# Review of a minibinder series against a bacterial cupin domain

A tryptophan on a β-strand was the most distinctive residue of this site, which also took in a stretch of aliphatic side chains and the loops around them. The target was a bacterial cupin type-2 domain-containing protein, and the binder was a helical minibinder of 69 residues.

Target sequence: MSDSPTKHDRSATTGPVGDDREVDVEIVRGRAPEGTPTQVRSDTFTGTVYGDPVLPATDGTTIGSVTFTPGARTYWHSHTAGQLLVVTAGLGWVCTKGSTPEVVRAGDLIWVPPGEEHWHGGTADTIMTHLAVSLGPTNWADEVAQHDYLSREDT

Starting design: DSPRDRANEAARARLARIAIRLAKRSPADDPTARAVLRAVIRLNAVKFLPPEERREFLRLYREHLGDER

Co-folded model of the target and the binder:
């Protein structure tokens, strides 16, 4: 009994989906052309951190998407011309030298002025992804010790 | 006006110029270009550009984000 033909949708080109195709997925490309594999960031990061390059170094500017696993973070660092962070997913921390970590979440924008030493990462229990627009050379400093990383105590 | 304040203003102008360059090479619906253009506005960075660059920024902003005025 095959008299129940699936909805006819011939707008999609050929594909392995037989006649039961309903609606093709529409993909609006966010960045092209990229096929660069996700990279593990390790040299100046604590924990497991993944990077997806968006703009490789061009006139001292880099743009990348960075994902921190729980407990993972950058070392202390500054950028000679500043850094913009755009949190795209999850929950994380950002900390300016001399302060305690502050919570950041998807939708937040963080402007780090030139020369301001800071770190950022996921929380102890959450992942965080942000776009990083880094301006000028990076001055990497020390690893963020676990006790400094966990210094946000508000309970 | 302290030297630190001038450096911050110069960095914001540089960020705005980077936003212009990124927007010019990106499709109008590119989420990265849109995010950076949006950040430039929220940081009030456009005012540190010369007038002709400010006009170019605003043209690109409208092209990419015209529906968000």
């Amino acid at each position: 009994m095959s008299d129940s033909p699936t909805k006819h949708d011939r707008s999609a080109t050929t594909g392995p989906v037989g006649d039961d195709r309903e609606v093709d997925v529409e993909i609006v490309r966010g960045r092209a052309p990229e096929g660069t594999p996700t990279q593990v960031r390790s040299d100046t990061f604590t924990g497991t951190v993944y990077g997806d390059p968006v703009l490789p170094a061009t006139d001292g500017t880099t743009i990348g998407s960075v994902t921190f696993t729980p407990g993972a973070r950058t070392y202390w660092h500054s950028h000679t011309a500043g850094q913009l962070l755009v949190v795209t997913a999850g929950l994380g921390w950002v900390c300016t030298k001399g302060s305690t970590p502050e919570v950041v979440r998807a939708g937040d924008l963080i402007w780090v002025p030139p020369g301001e030493e800071h770190w950022h990462g996921g929380t102890a229990d959450t992942i965080m992804t942000h776009l990083a627009v880094s301006l000028g050379p990076t001055n990497w400093a020390d690893e963020v010790a676990q006790h400094d990383y966990l210094s946000r105590e508000d309970t | 006006d302290s030297p630190r304040d001038r450096a911050n203003e110069a960095a914001r102008a540089r960020l705005a110029r980077i936003a212009i360059r990124l927007a010019k090479r990106s499709p109008a619906d590119d989420p990265t270009a849109r995010a950076v253009l949006r950040a430039v506005i929220r940081l009030n960075a456009v005012k540190f550009l010369p007038p002709e660059e400010r006009r170019e920024f605003l043209r690109l902003y409208r092209e990419h984000l015209g529906d968000e005025r």

Every structure and effect reported here came from a computed prediction of the interface, and none was measured. Each step edited the best design up to that point, called the parent, and was compared with it.

Step 1. R21V replaced an arginine in binder helix 1, whose contacts were unknown because the starting design had no reliable placement on the target. The R21V variant's predicted binding was far stronger than the parent's, and the edit was carried forward. The valine only grazed target L55 and T58, so the gain may have owed more to removing a long, charged side chain near a hydrophobic surface than to new packing.

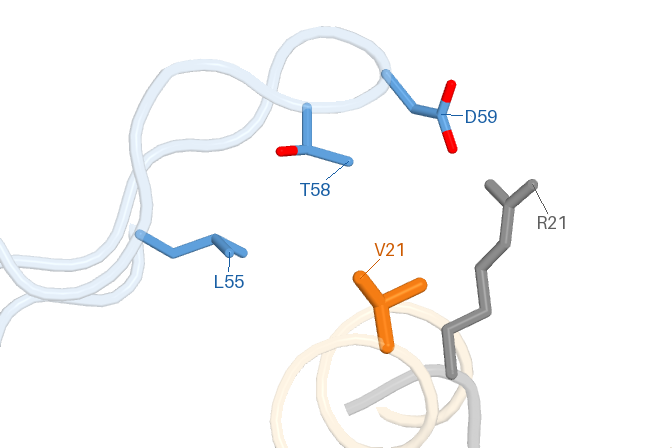
R21V beside target L55, T58 and D59, with the old side chain in gray, the new one in orange and target residues in blue. The close-ups each come from a single predicted structure, whose polar contacts are dashed; the text counts only contacts that most of the models share.

Step 2. R25Y changed a helix 1 arginine that lay against target L55. For this variant, the predicted strength of binding shrank sharply, and R25 stayed. The tyrosine found no lasting partner, and binder I18 lost its packing against target L55 and T58. A broad, rigid ring probably fitted poorly where a flexible chain had rested, disturbing the helix farther along.

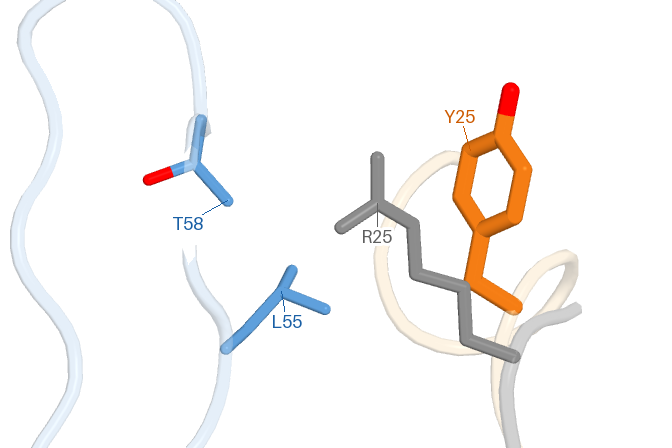
R25Y beside target L55 and T58.

Step 3. R12K+D29S altered a helix 1 arginine resting on target W111 and a loop aspartate that brushed target G30. Here the pair raised predicted binding, and both edits entered the parent. The lysine kept the W111 contact, while the serine made a hydrogen bond to the backbone of target G30. That bond was a plausible contributor, since a small polar side chain can approach a glycine closely, but neither edit was tested alone.

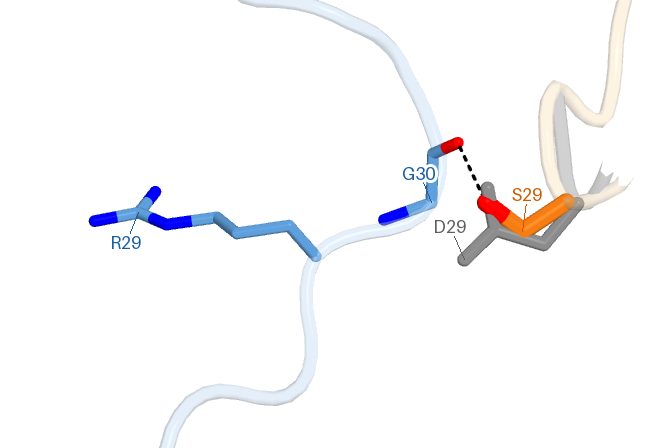
D29S beside target R29 and G30.

Step 4. R42Y replaced a helix 2 arginine that hydrogen-bonded to the backbone of target G107 and leaned on target L109. With R42Y in place, modelled binding stayed about level, and the parent was retained. The tyrosine preserved the L109 contact without the hydrogen bond, and binder P31 lost contact with target R31. The bond to G107 therefore seemed dispensable, at least with L109 still covered.

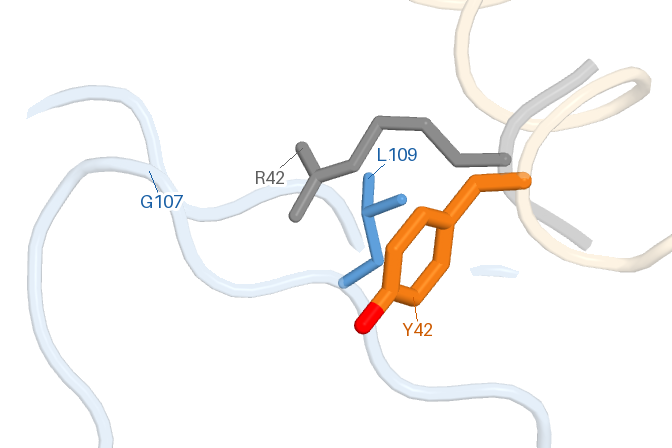
R42Y beside target G107 and L109.

Step 5. T32Y enlarged a threonine near the start of helix 2 that touched target V54 and L131. This variant's binding was predicted to be stronger than the parent's, and it became the new parent. The tyrosine kept those partners and also reached target R31 and S65, while binder L22 gained contact with target V54. Fuller coverage may have helped, as may removing a β-branched residue, which tends to suit helices poorly.

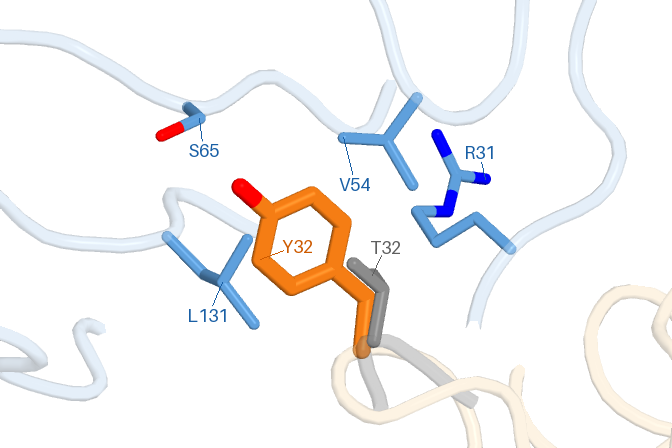
T32Y among target R31, V54, S65 and L131.

Step 6. L15Y+I18F put aromatic rings into helix 1, where the leucine had met target L84, W111 and V133 and the isoleucine had met target L55, T58 and T61. Computed binding strength shrank greatly, and neither edit was kept. The tyrosine nevertheless packed widely and hydrogen-bonded to the target backbone at G82, V133 and L135, and the phenylalanine traded T58 for target I63 and V133. Binder L22 and P31 lost target V54 and R31, respectively. The added bulk may have shifted the binder, though the cost could not be assigned to either ring.

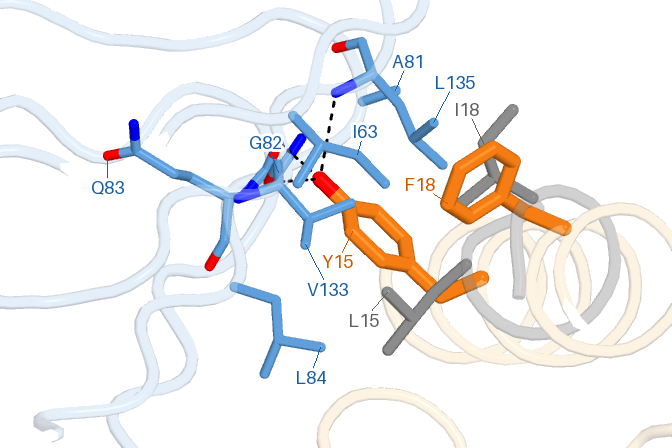
L15Y+I18F among target I63, A81, G82, Q83, L84, V133 and L135.

Step 7. R14L+I18V changed a helix 1 arginine that hydrogen-bonded to the backbone of target D59 and touched target A81, along with the isoleucine over target L55, T58 and T61. Here the edits lowered predicted binding steeply and were discarded. The variant could not be placed on the target with confidence, leaving no contacts to read. Loss of the polar anchor, thinner packing or both could have been responsible.

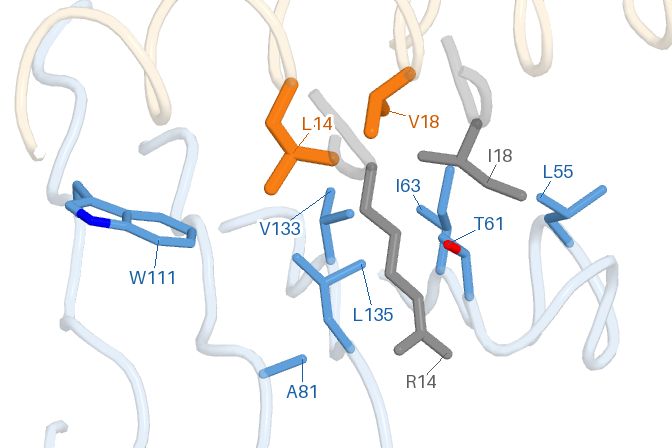
R14L+I18V with target L55, T61, I63, A81, W111, V133 and L135.

Step 8. R14L alone removed the same arginine from target D59 and A81, leaving binder I18 intact. With R14L in place, predicted binding fell far below the parent's, and R14 was retained. Again no dependable binding arrangement emerged. This edit was thus sufficient for a large loss, while the effect of I18V remained unknown. Leucine probably lacked the reach and the hydrogen-bond donors needed to hold the target loop.

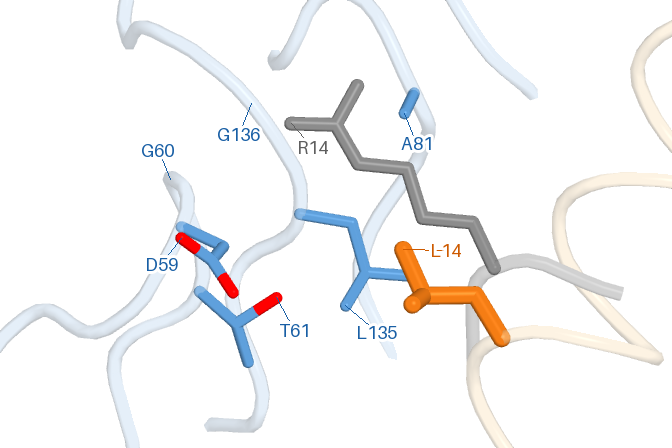
R14L with target D59, G60, T61, A81, L135 and G136.

Step 9. L15D put an acid in place of the helix 1 leucine seated against target L84, W111 and V133. The L15D variant's computed binding was far weaker than the parent's, and the edit was dropped. The binder had no well-defined position on the target. The likely cause was the cost of stripping water from a carboxylate among nonpolar side chains that offered no countercharge.

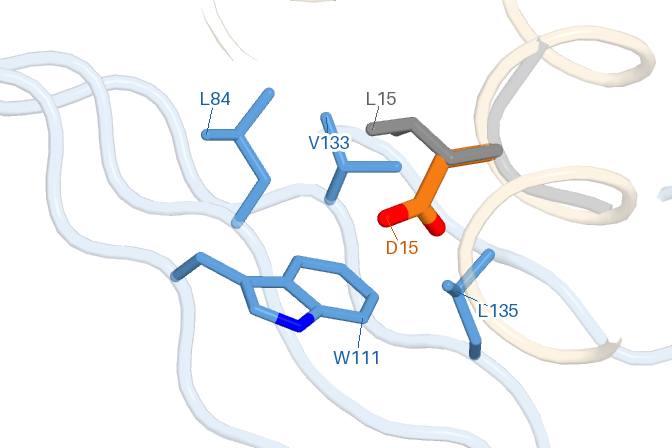
The L15D variant laid onto the parent's pose, with target L84, W111, V133 and L135.

Step 10. Y32N shortened the helix 2 tyrosine that spanned target R31, V54, S65 and L131. For this variant, the predicted strength of binding persisted, and the parent kept Y32. The asparagine touched only V54 and L131, as the original threonine had. The contacts thus did not explain the gain in step 5, and relief from threonine's β-branching became the more plausible reading.

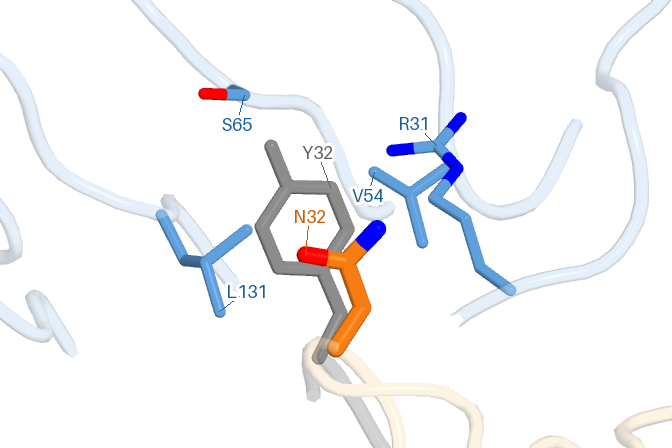
Y32N among target R31, V54, S65 and L131.

Step 11. L43K introduced a charge at a helix 2 leucine that bordered target W111. Here L43K lowered modelled binding by a wide margin and was not kept. The lysine still met W111, but binder S29 and D30 lost their hydrogen bonds to target G30, and D30 came away from target R31. A charge beside the indole may have reseated the binder enough to loosen its distant loop.

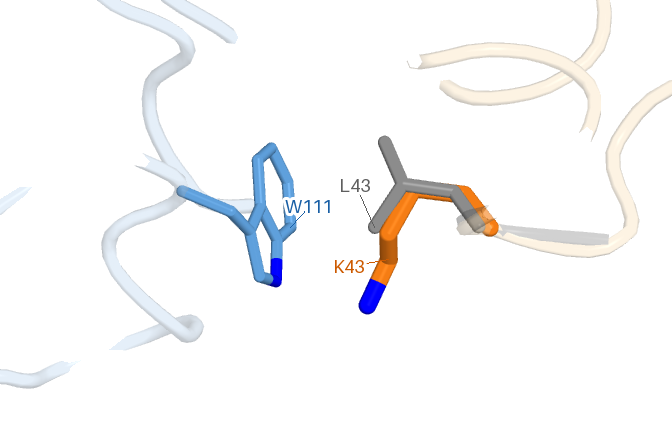
L43K beside target W111, with the parent binder laid onto the variant's pose.

Step 12. L15A trimmed the helix 1 leucine that contacted target L84, W111 and V133. With L15A in place, predicted binding stayed roughly level, and the parent was unchanged. The alanine made only glancing contact with target W111 and L135, while binder V36 settled against target V133. Set beside step 9, this suggested that the patch tolerated lost volume much better than an added negative charge.

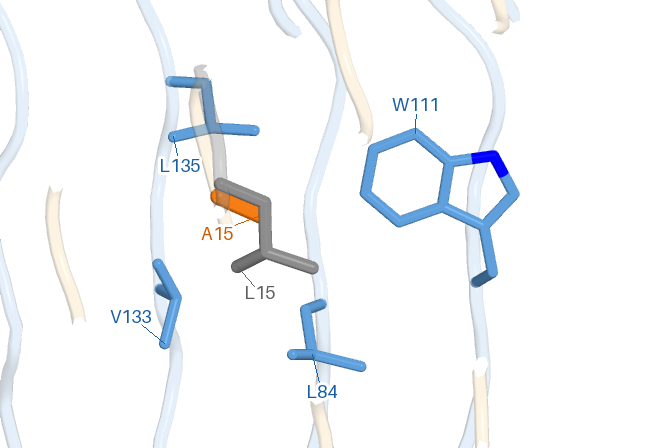
L15A among target L84, W111, V133 and L135.

Step 13. K12L+R25L replaced the helix 1 lysine on target W111 and the arginine on target L55. This variant's expected binding was on par with the parent's, and neither edit was adopted. Binder L12 still lay on W111, L25 only skimmed L55, and binder P27 picked up target R31. Neither positive charge appeared essential, although opposing effects of the paired edits could not be excluded.

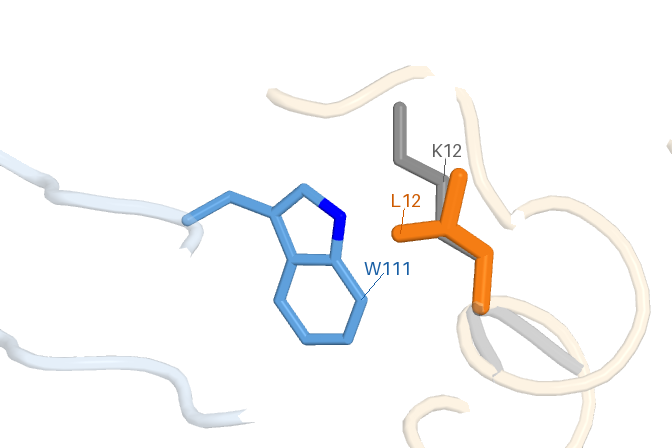
K12L beside target W111.

Step 14. A39V added bulk to a helix 2 alanine facing target L84 and L109. For the A39V variant, predicted binding strength shrank, so A39 stayed. The valine kept both partners and binder L43 gained target L109, but binder R42 lost its bond to target G107 and binder Y32 left target S65. Similar losses had been tolerated in steps 4 and 10, so the likelier cause was a branched side chain crowding a close approach between helix and sheet.

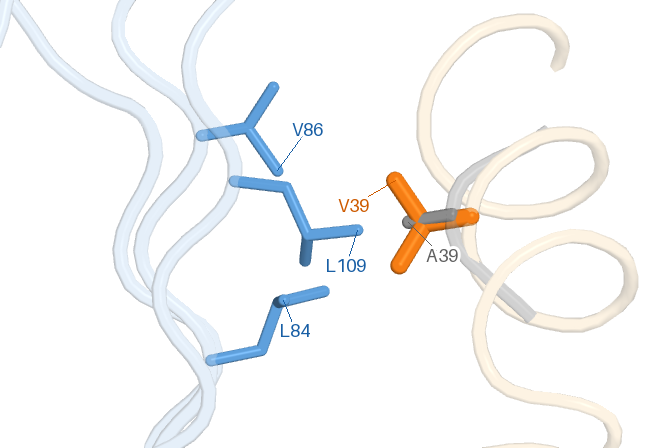
A39V facing target L84, V86 and L109.

Step 15. Y32F removed the hydroxyl from the helix 2 tyrosine lying across target R31, V54, S65 and L131. Here Y32F kept computed binding about steady, and the parent stood. The phenylalanine retained all those partners, although binder L22 slipped off target V54. The hydroxyl apparently contributed little.

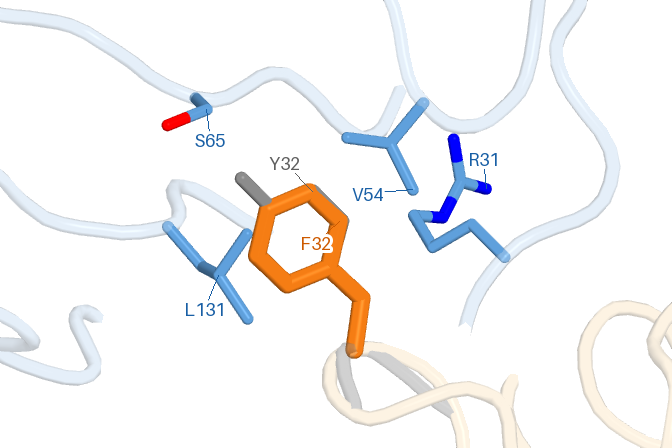
Y32F among target R31, V54, S65 and L131.

Step 16. L22H placed a polar ring at a helix 1 leucine that touched target V54 and I63. With L22H in place, predicted binding stayed near the parent's level, and the edit was not carried forward. The histidine met target L55 and I63, binder R25 gained a hydrogen bond to target T58, and binder Y32 lost target S65. The position seemed to accept some polarity, perhaps because the ring still covered I63.

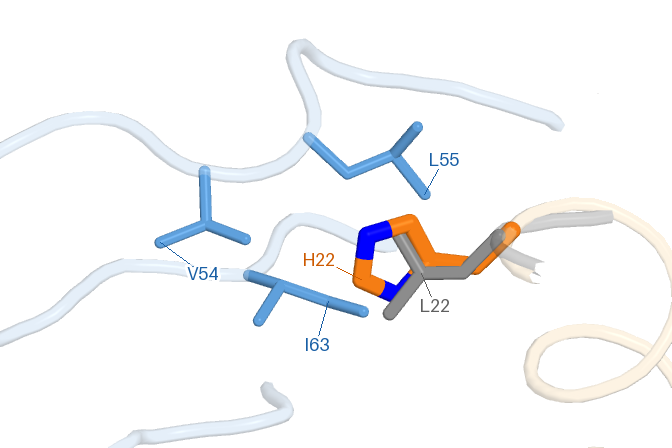
L22H beside target V54, L55 and I63.

Step 17. S29N changed the binder's loop serine, which sat against target G30 and hydrogen-bonded to the backbone of target R29 and G30. The variant's modelled binding was comparable to the parent's, and the serine remained. The asparagine bonded only to target R29, and the main-chain bond between binder D30 and target G30 disappeared. A partial polar attachment between the loops appeared to suffice.

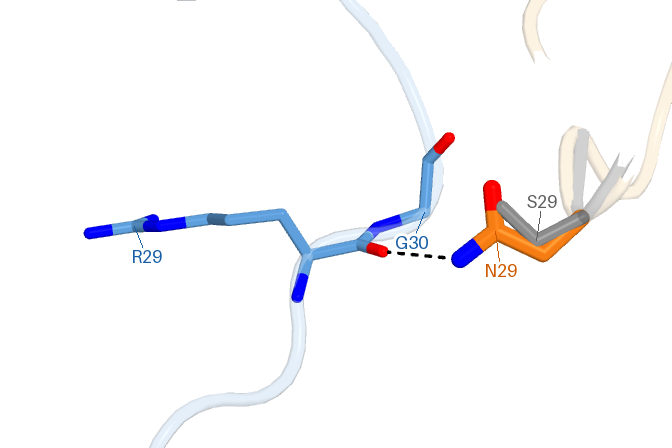
S29N beside target R29 and G30.

Step 18. V36L lengthened a helix 2 valine that scarcely reached target L131 and V133. Predicted binding strength persisted with little change, and the parent kept V36. The leucine rested more fully on V133, but binder Y32 and A39 lost target S65 and L84, respectively. Better local packing may have been offset by a small displacement of the helix.

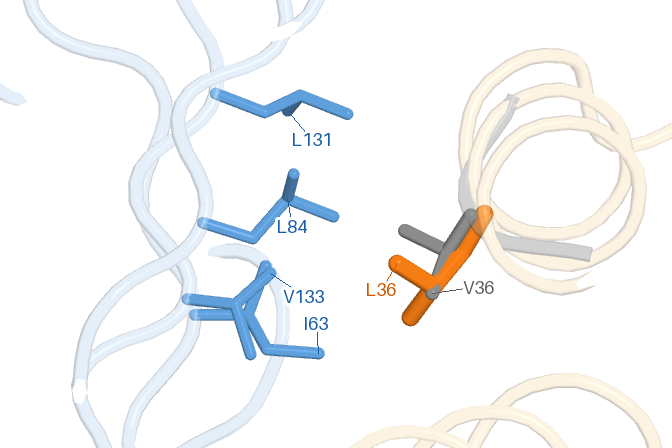
V36L among target I63, L84, L131 and V133.

Step 19. A39Y put a large ring at the helix 2 alanine that met target L84 and L109. Here A39Y lowered predicted binding severely and was rejected. The tyrosine left L84, lay against target V86 and L109, and hydrogen-bonded to the backbone of target G107. Binder R42 lost both G107 and L109, and binder Y32 lost target S65. As with valine, but at greater cost, the side chain probably propped the helix away from the sheet.

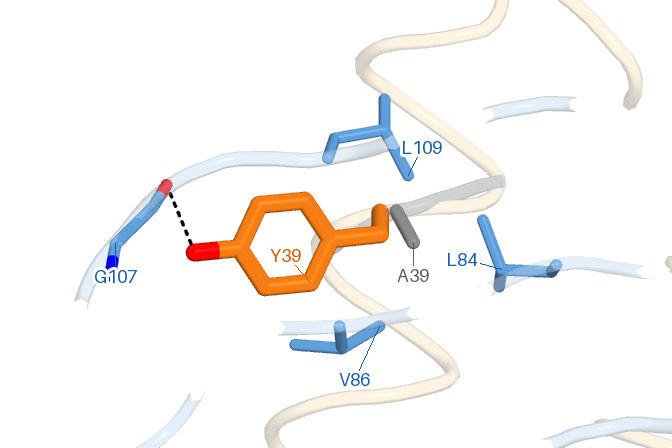
A39Y facing target L84, V86, G107 and L109.

The best design of the series came from step 5 and carried R12K+R21V+D29S+T32Y. Its predicted binding was far stronger than the starting design's, and its interface was modelled with confidence.

Final design: DSPRDRANEAAKARLARIAIVLAKRSPASDPYARAVLRAVIRLNAVKFLPPEERREFLRLYREHLGDER

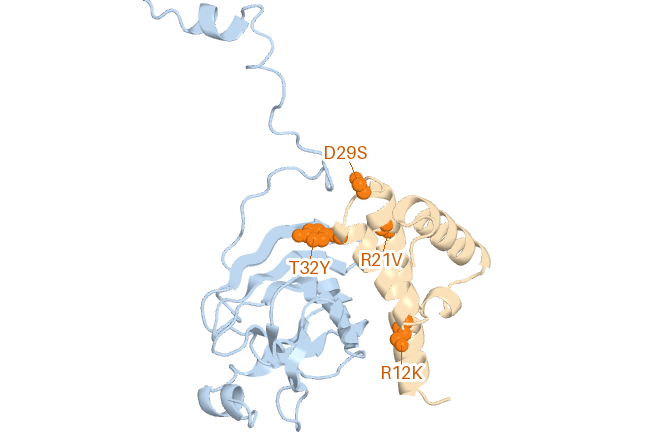
The whole final complex, with the target in pale blue, the binder in pale orange and the side chains changed by R12K+R21V+D29S+T32Y as orange spheres.

The predictions favored a helical face of modest side chains over the target's hydrophobic strands, with polar attachments to its loops. Binder N8 hydrogen-bonded to target W111, which was also flanked by binder A11, K12, L15 and L43. Binder I18, V21, L22 and R25 covered the region around target V54, L55 and I63. At the loops, binder R14 held the backbone of target D59, binder S29 and D30 bonded to target G30, and D30 formed a salt bridge with target R31.

The clearest predicted preferences on the binder were for arginine at 14, valine over arginine at 21, alanine at 39 and leucine over lysine at 43. Position 15 accepted leucine or alanine, position 29 accepted serine or asparagine, and position 32 did about equally well with tyrosine, phenylalanine or asparagine but less well with threonine. Positions 22, 36 and 42 each tolerated the alternative tried, as did 12 and 25 when changed to leucine together. The predictions argued against an acid at 15, a ring at 25, paired rings at 15 and 18, and added bulk at 39, even where a larger residue brought new hydrogen bonds.